Mutating a nanobody against an archaeal CheD

The site on this probable chemoreceptor glutamine deamidase CheD, from unclassified Candidatus Altiarchaeales, posed a problem of mixed chemistry. Greasy side chains lay among charged groups, serine hydroxyls and an exposed strand backbone, so a binder had to cover hydrophobic surface without stranding polar groups away from water. All structures and outcomes here came from a computer model and remain unverified by experiment.

Target sequence: MPKKITIGMAEFRIVHNPCILEILGLGSCIAICLYDRKNRIAAMAHSMLPDSRNSAPGINPLRFVDKTVDAMLSSMNALGCKNRDIRAKICGGAEIFHNVPKLSDIGRQNIKAVRKKLRSKGIKIIAEDVGGSEGRSIWFDTETGDVVISKIHKPTITI

Starting nanobody: QVQLQESGGGLVQAGGSLRLSCKASGITFSFAIVTWYRQAPGKERELVALITMFGDIHTVDSVKGRFTISRDNVQNTVYLEMNNLKPEDTAVYYCNAYDYDTSKSYWGQGTQVTVSS

Residues are numbered sequentially along each chain, without an antibody numbering scheme. Each round mutated the nanobody's best design so far, the incumbent, and was compared with it.

1. Arginine in place of Leu50, lysine in place of Tyr100 and arginine in place of Asp101 were together predicted to weaken binding greatly. The model could not place this variant reliably. Leu50 in CDR2 had rested on the target's Leu79, while in CDR3 Tyr100 had covered the target's Phe12, Pro61, Leu62 and Ala71, and the backbone of Asp101 had hydrogen-bonded to its Lys67. Putting positive charges against largely nonpolar surface and beside a lysine was probably costly.

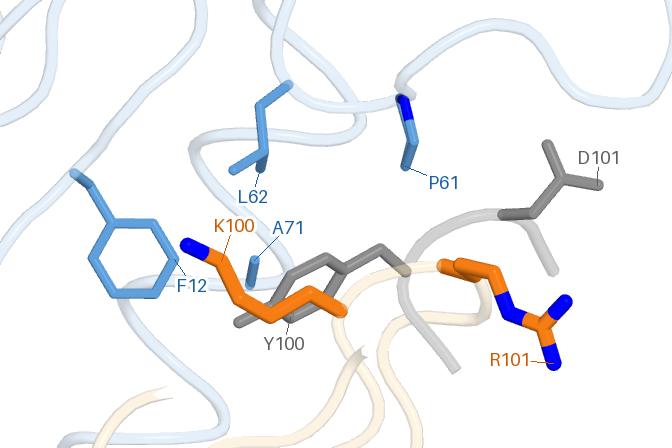
Lysine in place of Tyr100 and arginine in place of Asp101, with the target's Phe12, Pro61, Leu62 and Ala71 (old side chains gray, new ones orange, target residues blue). The close-ups each come from a single predicted structure, whose polar contacts are dashed; the text goes by what most predictions agree on, which may be fewer bonds.

2. With serine in place of Asp56 and threonine in place of Ser103, predicted affinity was far lower, and no dependable binding mode emerged. Asp56 in CDR2 had made a salt bridge with the target's Arg13 and a hydrogen bond to the backbone of its Ile14. Ser103 in CDR3 had hydrogen-bonded to the target's Asp70. Threonine retains a hydroxyl whereas serine cannot form a salt bridge, making position 56 the likelier, though unproven, cause.

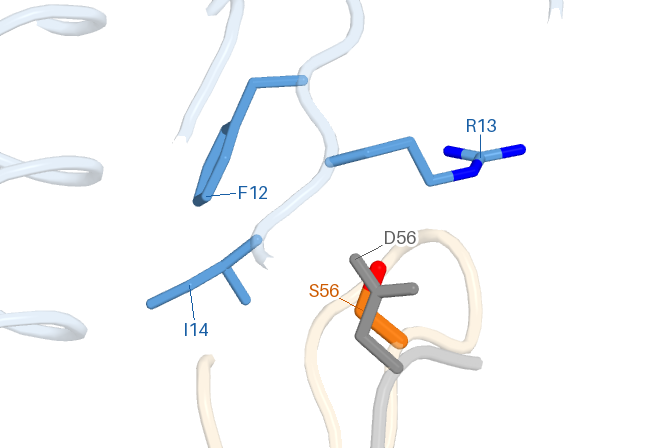
Serine in place of Asp56, with the target's Phe12, Arg13 and Ile14.

3. Serine in place of Leu50, on its own, was predicted to impair binding severely. Again the complex could not be modelled with confidence. A small polar side chain presumably could not cover the target's Leu79 as leucine had, which suggested that this hydrophobic contact mattered a good deal.

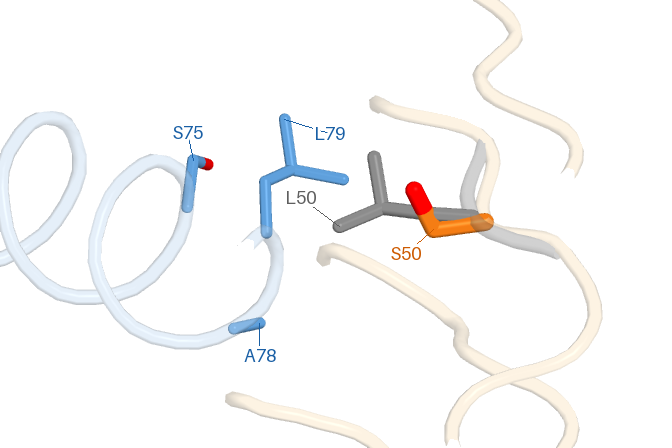
Serine in place of Leu50, with the target's Ser75, Ala78 and Leu79.

4. Leucine in place of both Phe31 and Tyr98 was far inferior by the score and left the docking uncertain. Phe31 in CDR1 had lain against the target's loop residue Asn60, and Tyr98 in CDR3 across its helical Asp70, Ala71 and Ser74. Leucine is hydrophobic but lacks a ring's broad, flat face, which one or both positions may have needed.

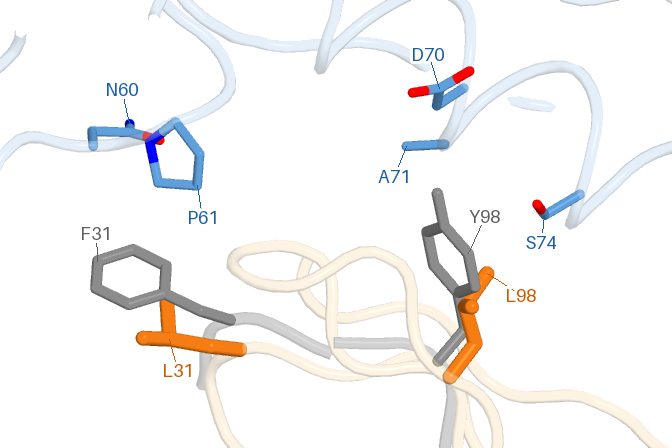
Leucine in place of Tyr98 and Phe31, with the target's Asn60, Pro61, Asp70, Ala71 and Ser74.

5. Lysine in place of Asp56 and histidine in place of Tyr100 were predicted to weaken binding sharply. No trustworthy complex resulted. Lysine would have turned the attraction to the target's Arg13 into repulsion, and histidine offered a smaller, more polar ring to the patch around its Phe12 and Leu62. Either could have been responsible.

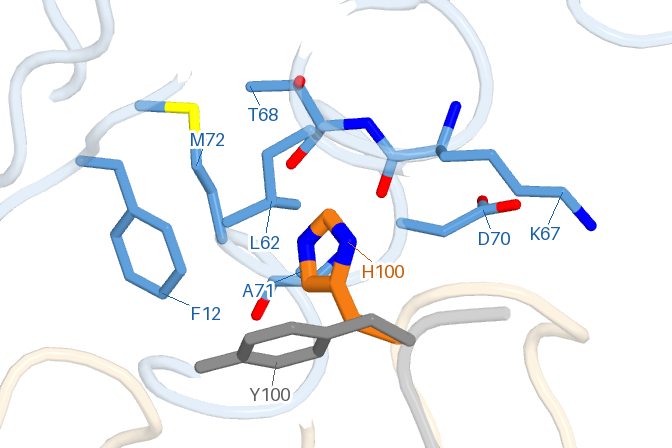
Histidine in place of Tyr100, laid onto the earlier design's pose, with target residues including Phe12, Leu62, Lys67 and Ala71.

6. Phenylalanine in place of His58 and asparagine in place of Ser105 were predicted to strengthen binding, and this variant became the incumbent. His58 in CDR2 had touched the target's Ile14, Val15, His16 and Leu79, hydrogen-bonding to the Ile14 backbone and to His16. Phenylalanine gave up both bonds and packed on the target's His16 and Leu79, where a nonpolar ring may have been the better match. Position 105 in CDR3 had no lasting target contact before or after, but the two mutations were not tested separately.

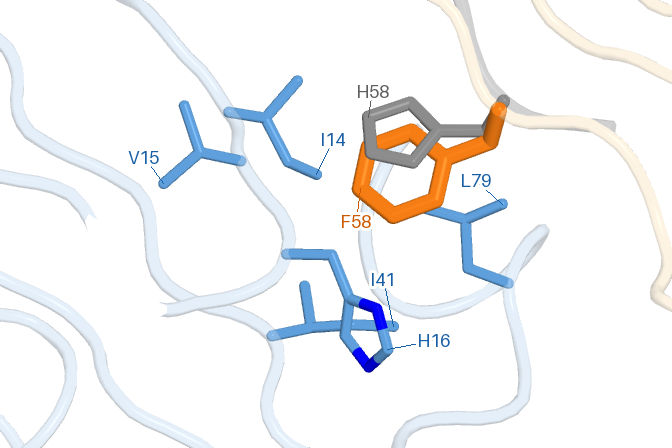
Phenylalanine in place of His58, with the target's Ile14, Val15, His16, Ile41 and Leu79.

7. Serine in place of Thr28 left predicted affinity essentially unchanged, so the incumbent stayed. Neither side chain at this CDR1 position engaged the target steadily. The nanobody's framework Leu47 lost contact with the target's Leu79 at no evident cost.

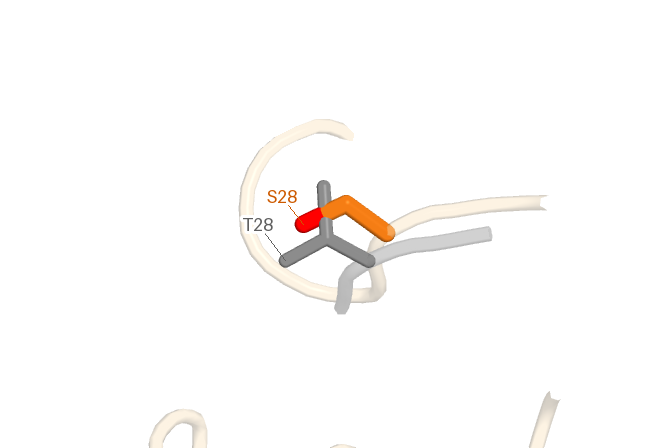
Serine in place of Thr28, with no target residue near enough to draw.

8. Arginine in place of Tyr98, glutamate in place of Asp101 and alanine in place of Ser103 were predicted to impair binding greatly. Arg98 hydrogen-bonded to the target's Ser74 but no longer covered its Ala71. Glu101 kept the backbone bond to the target's Lys67 and reached its Pro61, while Ala103 lost the bond that serine had made to Lys67 in the incumbent. The new contacts apparently did not repay the loss of the ring, the serine hydroxyl, or both.

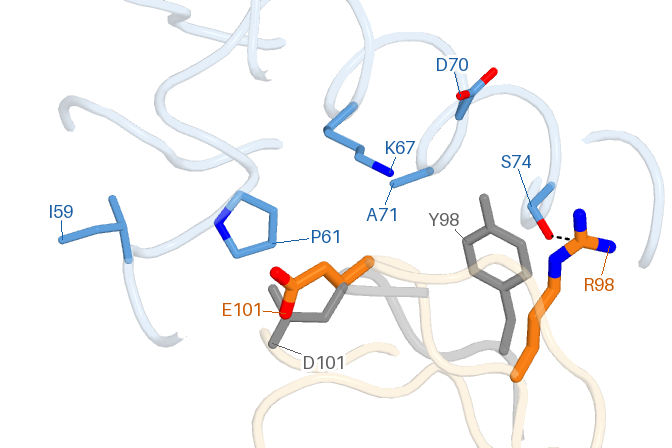
Glutamate in place of Asp101 and arginine in place of Tyr98, with target residues including Pro61, Lys67, Ala71 and Ser74.

9. Tyrosine in place of Phe31, glutamate in place of Asp56 and phenylalanine in place of Tyr100 gave a much lower predicted affinity, with no reliable placement on the target. All three were conservative changes. Glutamate's extra carbon may have spoiled the fit to the target's Arg13 and Ile14, or a hydroxyl added near its Asn60 or removed near its Phe12 may have mattered. The earlier contacts did not settle which.

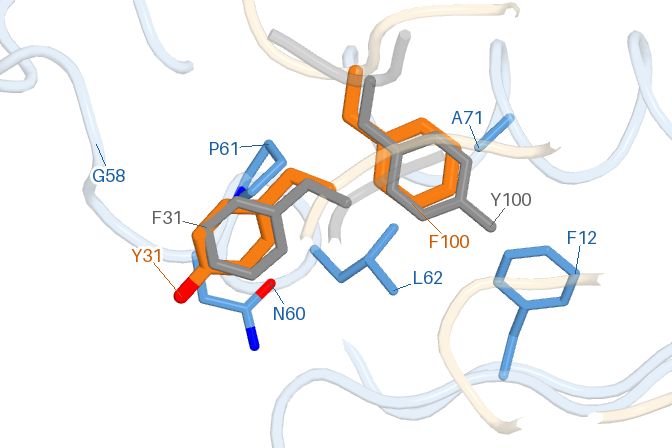
Phenylalanine in place of Tyr100 and tyrosine in place of Phe31, with target residues including Phe12, Asn60, Pro61 and Leu62.

10. Methionine in place of Ile33 was predicted to improve binding and was carried forward. Both side chains at this CDR1 position packed on the target's Ser75, so the visible changes lay elsewhere. Phe31 gained the target's Gly58 and Ile59, and Tyr98 gained a hydrogen bond to its Asp70 backbone. Meanwhile Leu47, Tyr100 and Ser103 lost contacts with the target's Leu79, Pro61 and Lys67, respectively. Isoleucine may have fitted imperfectly, but these contacts gave no clear explanation.

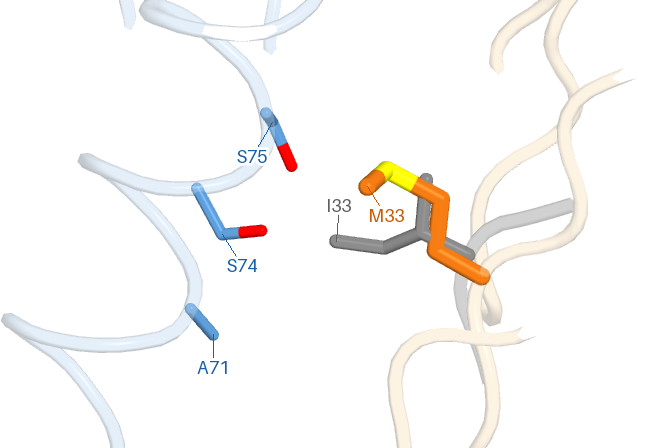
Methionine in place of Ile33, with the target's Ala71, Ser74 and Ser75.

11. Leucine in place of Phe29 was about level by the score and was not kept. This CDR1 position made no consistent target contact with either residue. Nearby, Met33 picked up the target's Ser74 and Phe31 slipped off its Ile59 and Pro61, with little net effect.

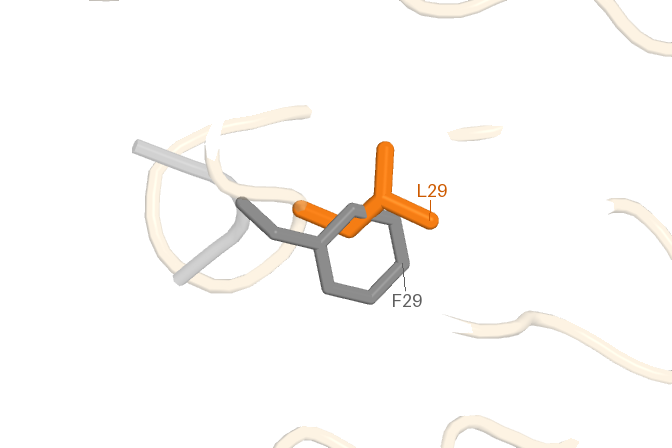
Leucine in place of Phe29, with no target residue within drawing range.

12. Proline in place of Phe54 and histidine in place of Phe58 were predicted to weaken binding drastically. Phe54 in CDR2 had spanned the target's Glu11, Phe12 and Leu62, whereas proline touched only its Arg13. His58 recovered the bond to the target's Ile14 backbone and kept the packing partners that Phe58 had in this incumbent. The lost ring at 54 therefore seemed the larger problem, though reversing part of round 6 may have contributed.

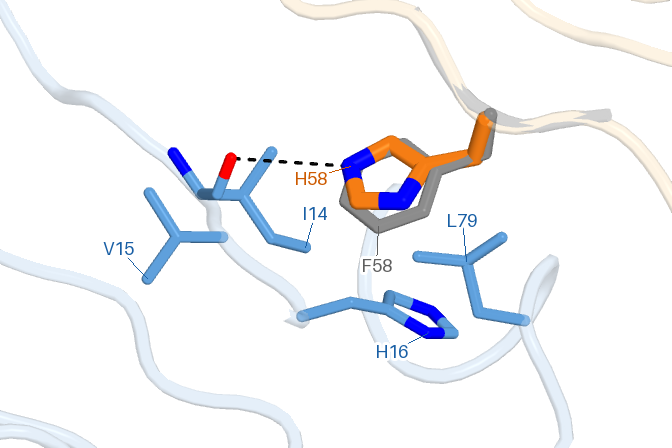
Histidine in place of Phe58, with the target's Ile14, Val15, His16 and Leu79.

13. With methionine in place of Thr52 and lysine in place of Tyr98, predicted affinity fell steeply. Thr52 in CDR2 had only grazed the target's Ile14 and Ser75, and methionine packed on both and on its Leu79. However, Phe54 lost the target's Phe12 and Phe58 lost its Val15, hinting at crowding. Lys98 kept the target's Ser74 but gave up its Ala71 and the bond to its Asp70 backbone.

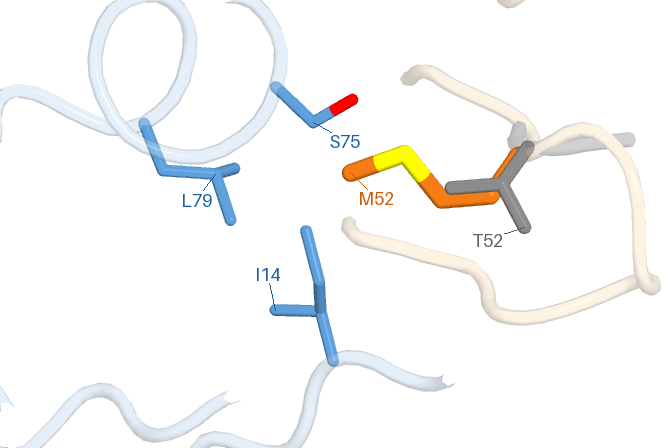
Methionine in place of Thr52, with the target's Ile14, Ser75 and Leu79.

14. Phenylalanine in place of Leu50, lysine in place of Tyr98 and asparagine in place of Asp101 were far inferior by the score. Phe50 reached the target's Ala78 as well as its Leu79, and Asn101 kept aspartate's contacts, though without the negative charge near the target's Lys67. Lys98 hydrogen-bonded to the target's Ser74 but again left its Ala71, and Ser103 lost its hold on the target's Asp70. The missing ring at 98 was a recurring suspect, though it had not been tested alone.

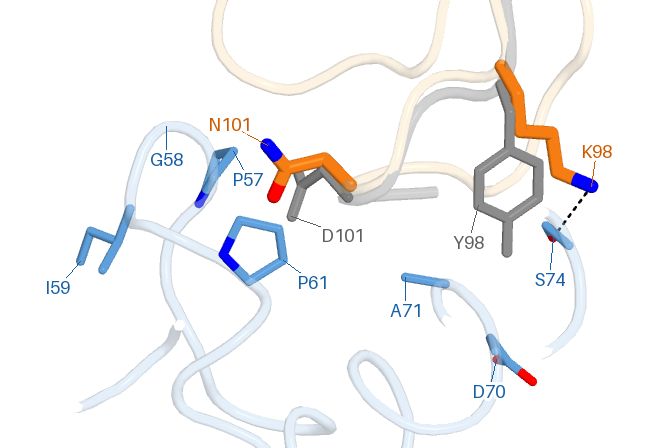
Asparagine in place of Asp101 and lysine in place of Tyr98, with target residues including Pro61, Asp70, Ala71 and Ser74.

15. Serine in place of Thr28, threonine in place of Met33 and phenylalanine in place of Tyr98 were predicted to strengthen binding, giving a new incumbent. Thr33 hydrogen-bonded to the target's Ser75, where methionine had only packed. Phe98 lost tyrosine's hydrogen bond but lay across the target's Asp70, Ala71 and Ser74, suggesting that the ring mattered more than the hydroxyl. Thr52 also gained the target's Phe12, and Tyr100 regained its Pro61. Ser28 remained out of contact and had been neutral in round 7, so the gain probably came from position 33, 98 or both.

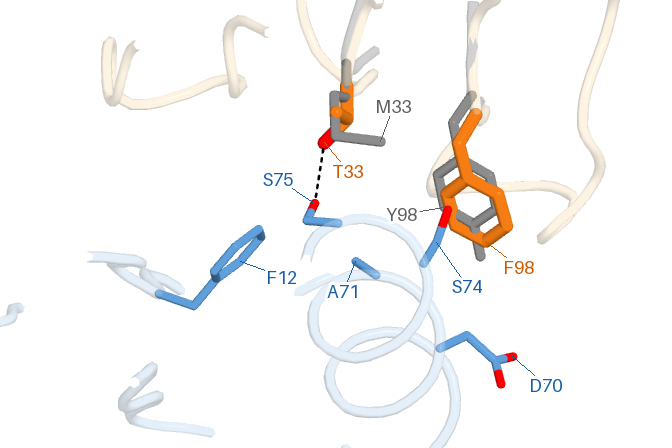
Phenylalanine in place of Tyr98 and threonine in place of Met33, with the target's Phe12, Asp70, Ala71, Ser74 and Ser75.

16. Tryptophan in place of Phe31, lysine in place of Asp56 and phenylalanine in place of Tyr100 were predicted to impair binding heavily. The model found no convincing complex. Lysine again removed the partner for the target's Arg13, tryptophan may have been too bulky beside its Asn60 and Pro61, and position 100 lost its hydroxyl. Their separate effects could not be resolved.

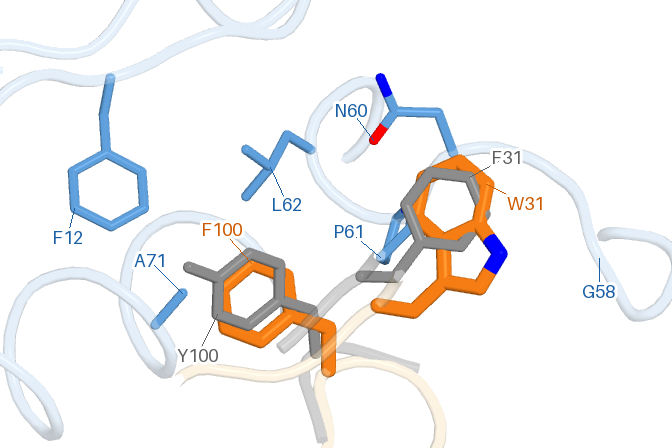
Phenylalanine in place of Tyr100 and tryptophan in place of Phe31, with target residues including Phe12, Asn60, Pro61 and Leu62.

The best design overall came from round 15 and carried Ser28, Thr33, Phe58, Phe98 and Asn105. Its interface was modelled confidently, and its predicted affinity was far higher than the starting nanobody's.

Final nanobody: QVQLQESGGGLVQAGGSLRLSCKASGISFSFATVTWYRQAPGKERELVALITMFGDIFTVDSVKGRFTISRDNVQNTVYLEMNNLKPEDTAVYYCNAFDYDTSKNYWGQGTQVTVSS

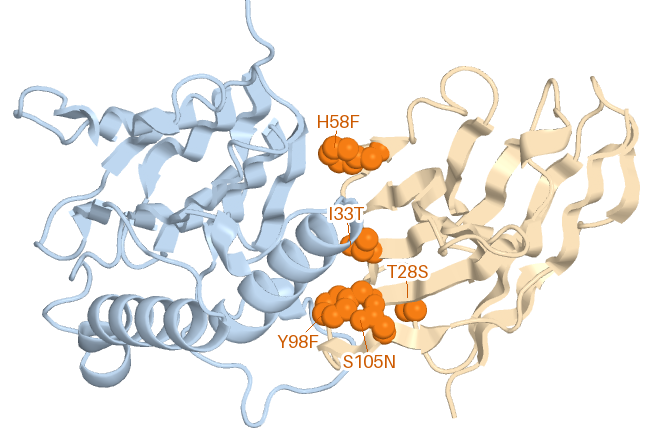
The final complex, with the target pale blue, the nanobody pale orange and side chains that differ from the start as orange spheres.

For this target, the predictions favored hydrophobic coverage with a few well-placed polar partners. The target's Leu79 called for nonpolar side chains from the binder's Leu50 and Phe58, and Leu50 had the most direct support. The binder's Phe54 and Tyr100 covered the target's Phe12 and Leu62, its Phe31 met the target's Asn60 and Pro61, and a ring at its position 98 suited the helix around the target's Ala71. The favored polar pairings were the binder's Asp56 with the target's Arg13 and Ile14 backbone, Thr33 with the target's Ser75, Ser103 with the target's Asp70, and the Asp101 backbone with the target's Lys67.

The predictions argued against a small polar residue at binder position 50, positive charge at 56, 98 or 100, and losing the ring at 54 or 98. Every variant that altered Phe31, Asp56 or Tyr100 also fared far worse, even with conservative changes. Apart from serine at 50, these warnings rested on combined mutations and are less certain for any one position.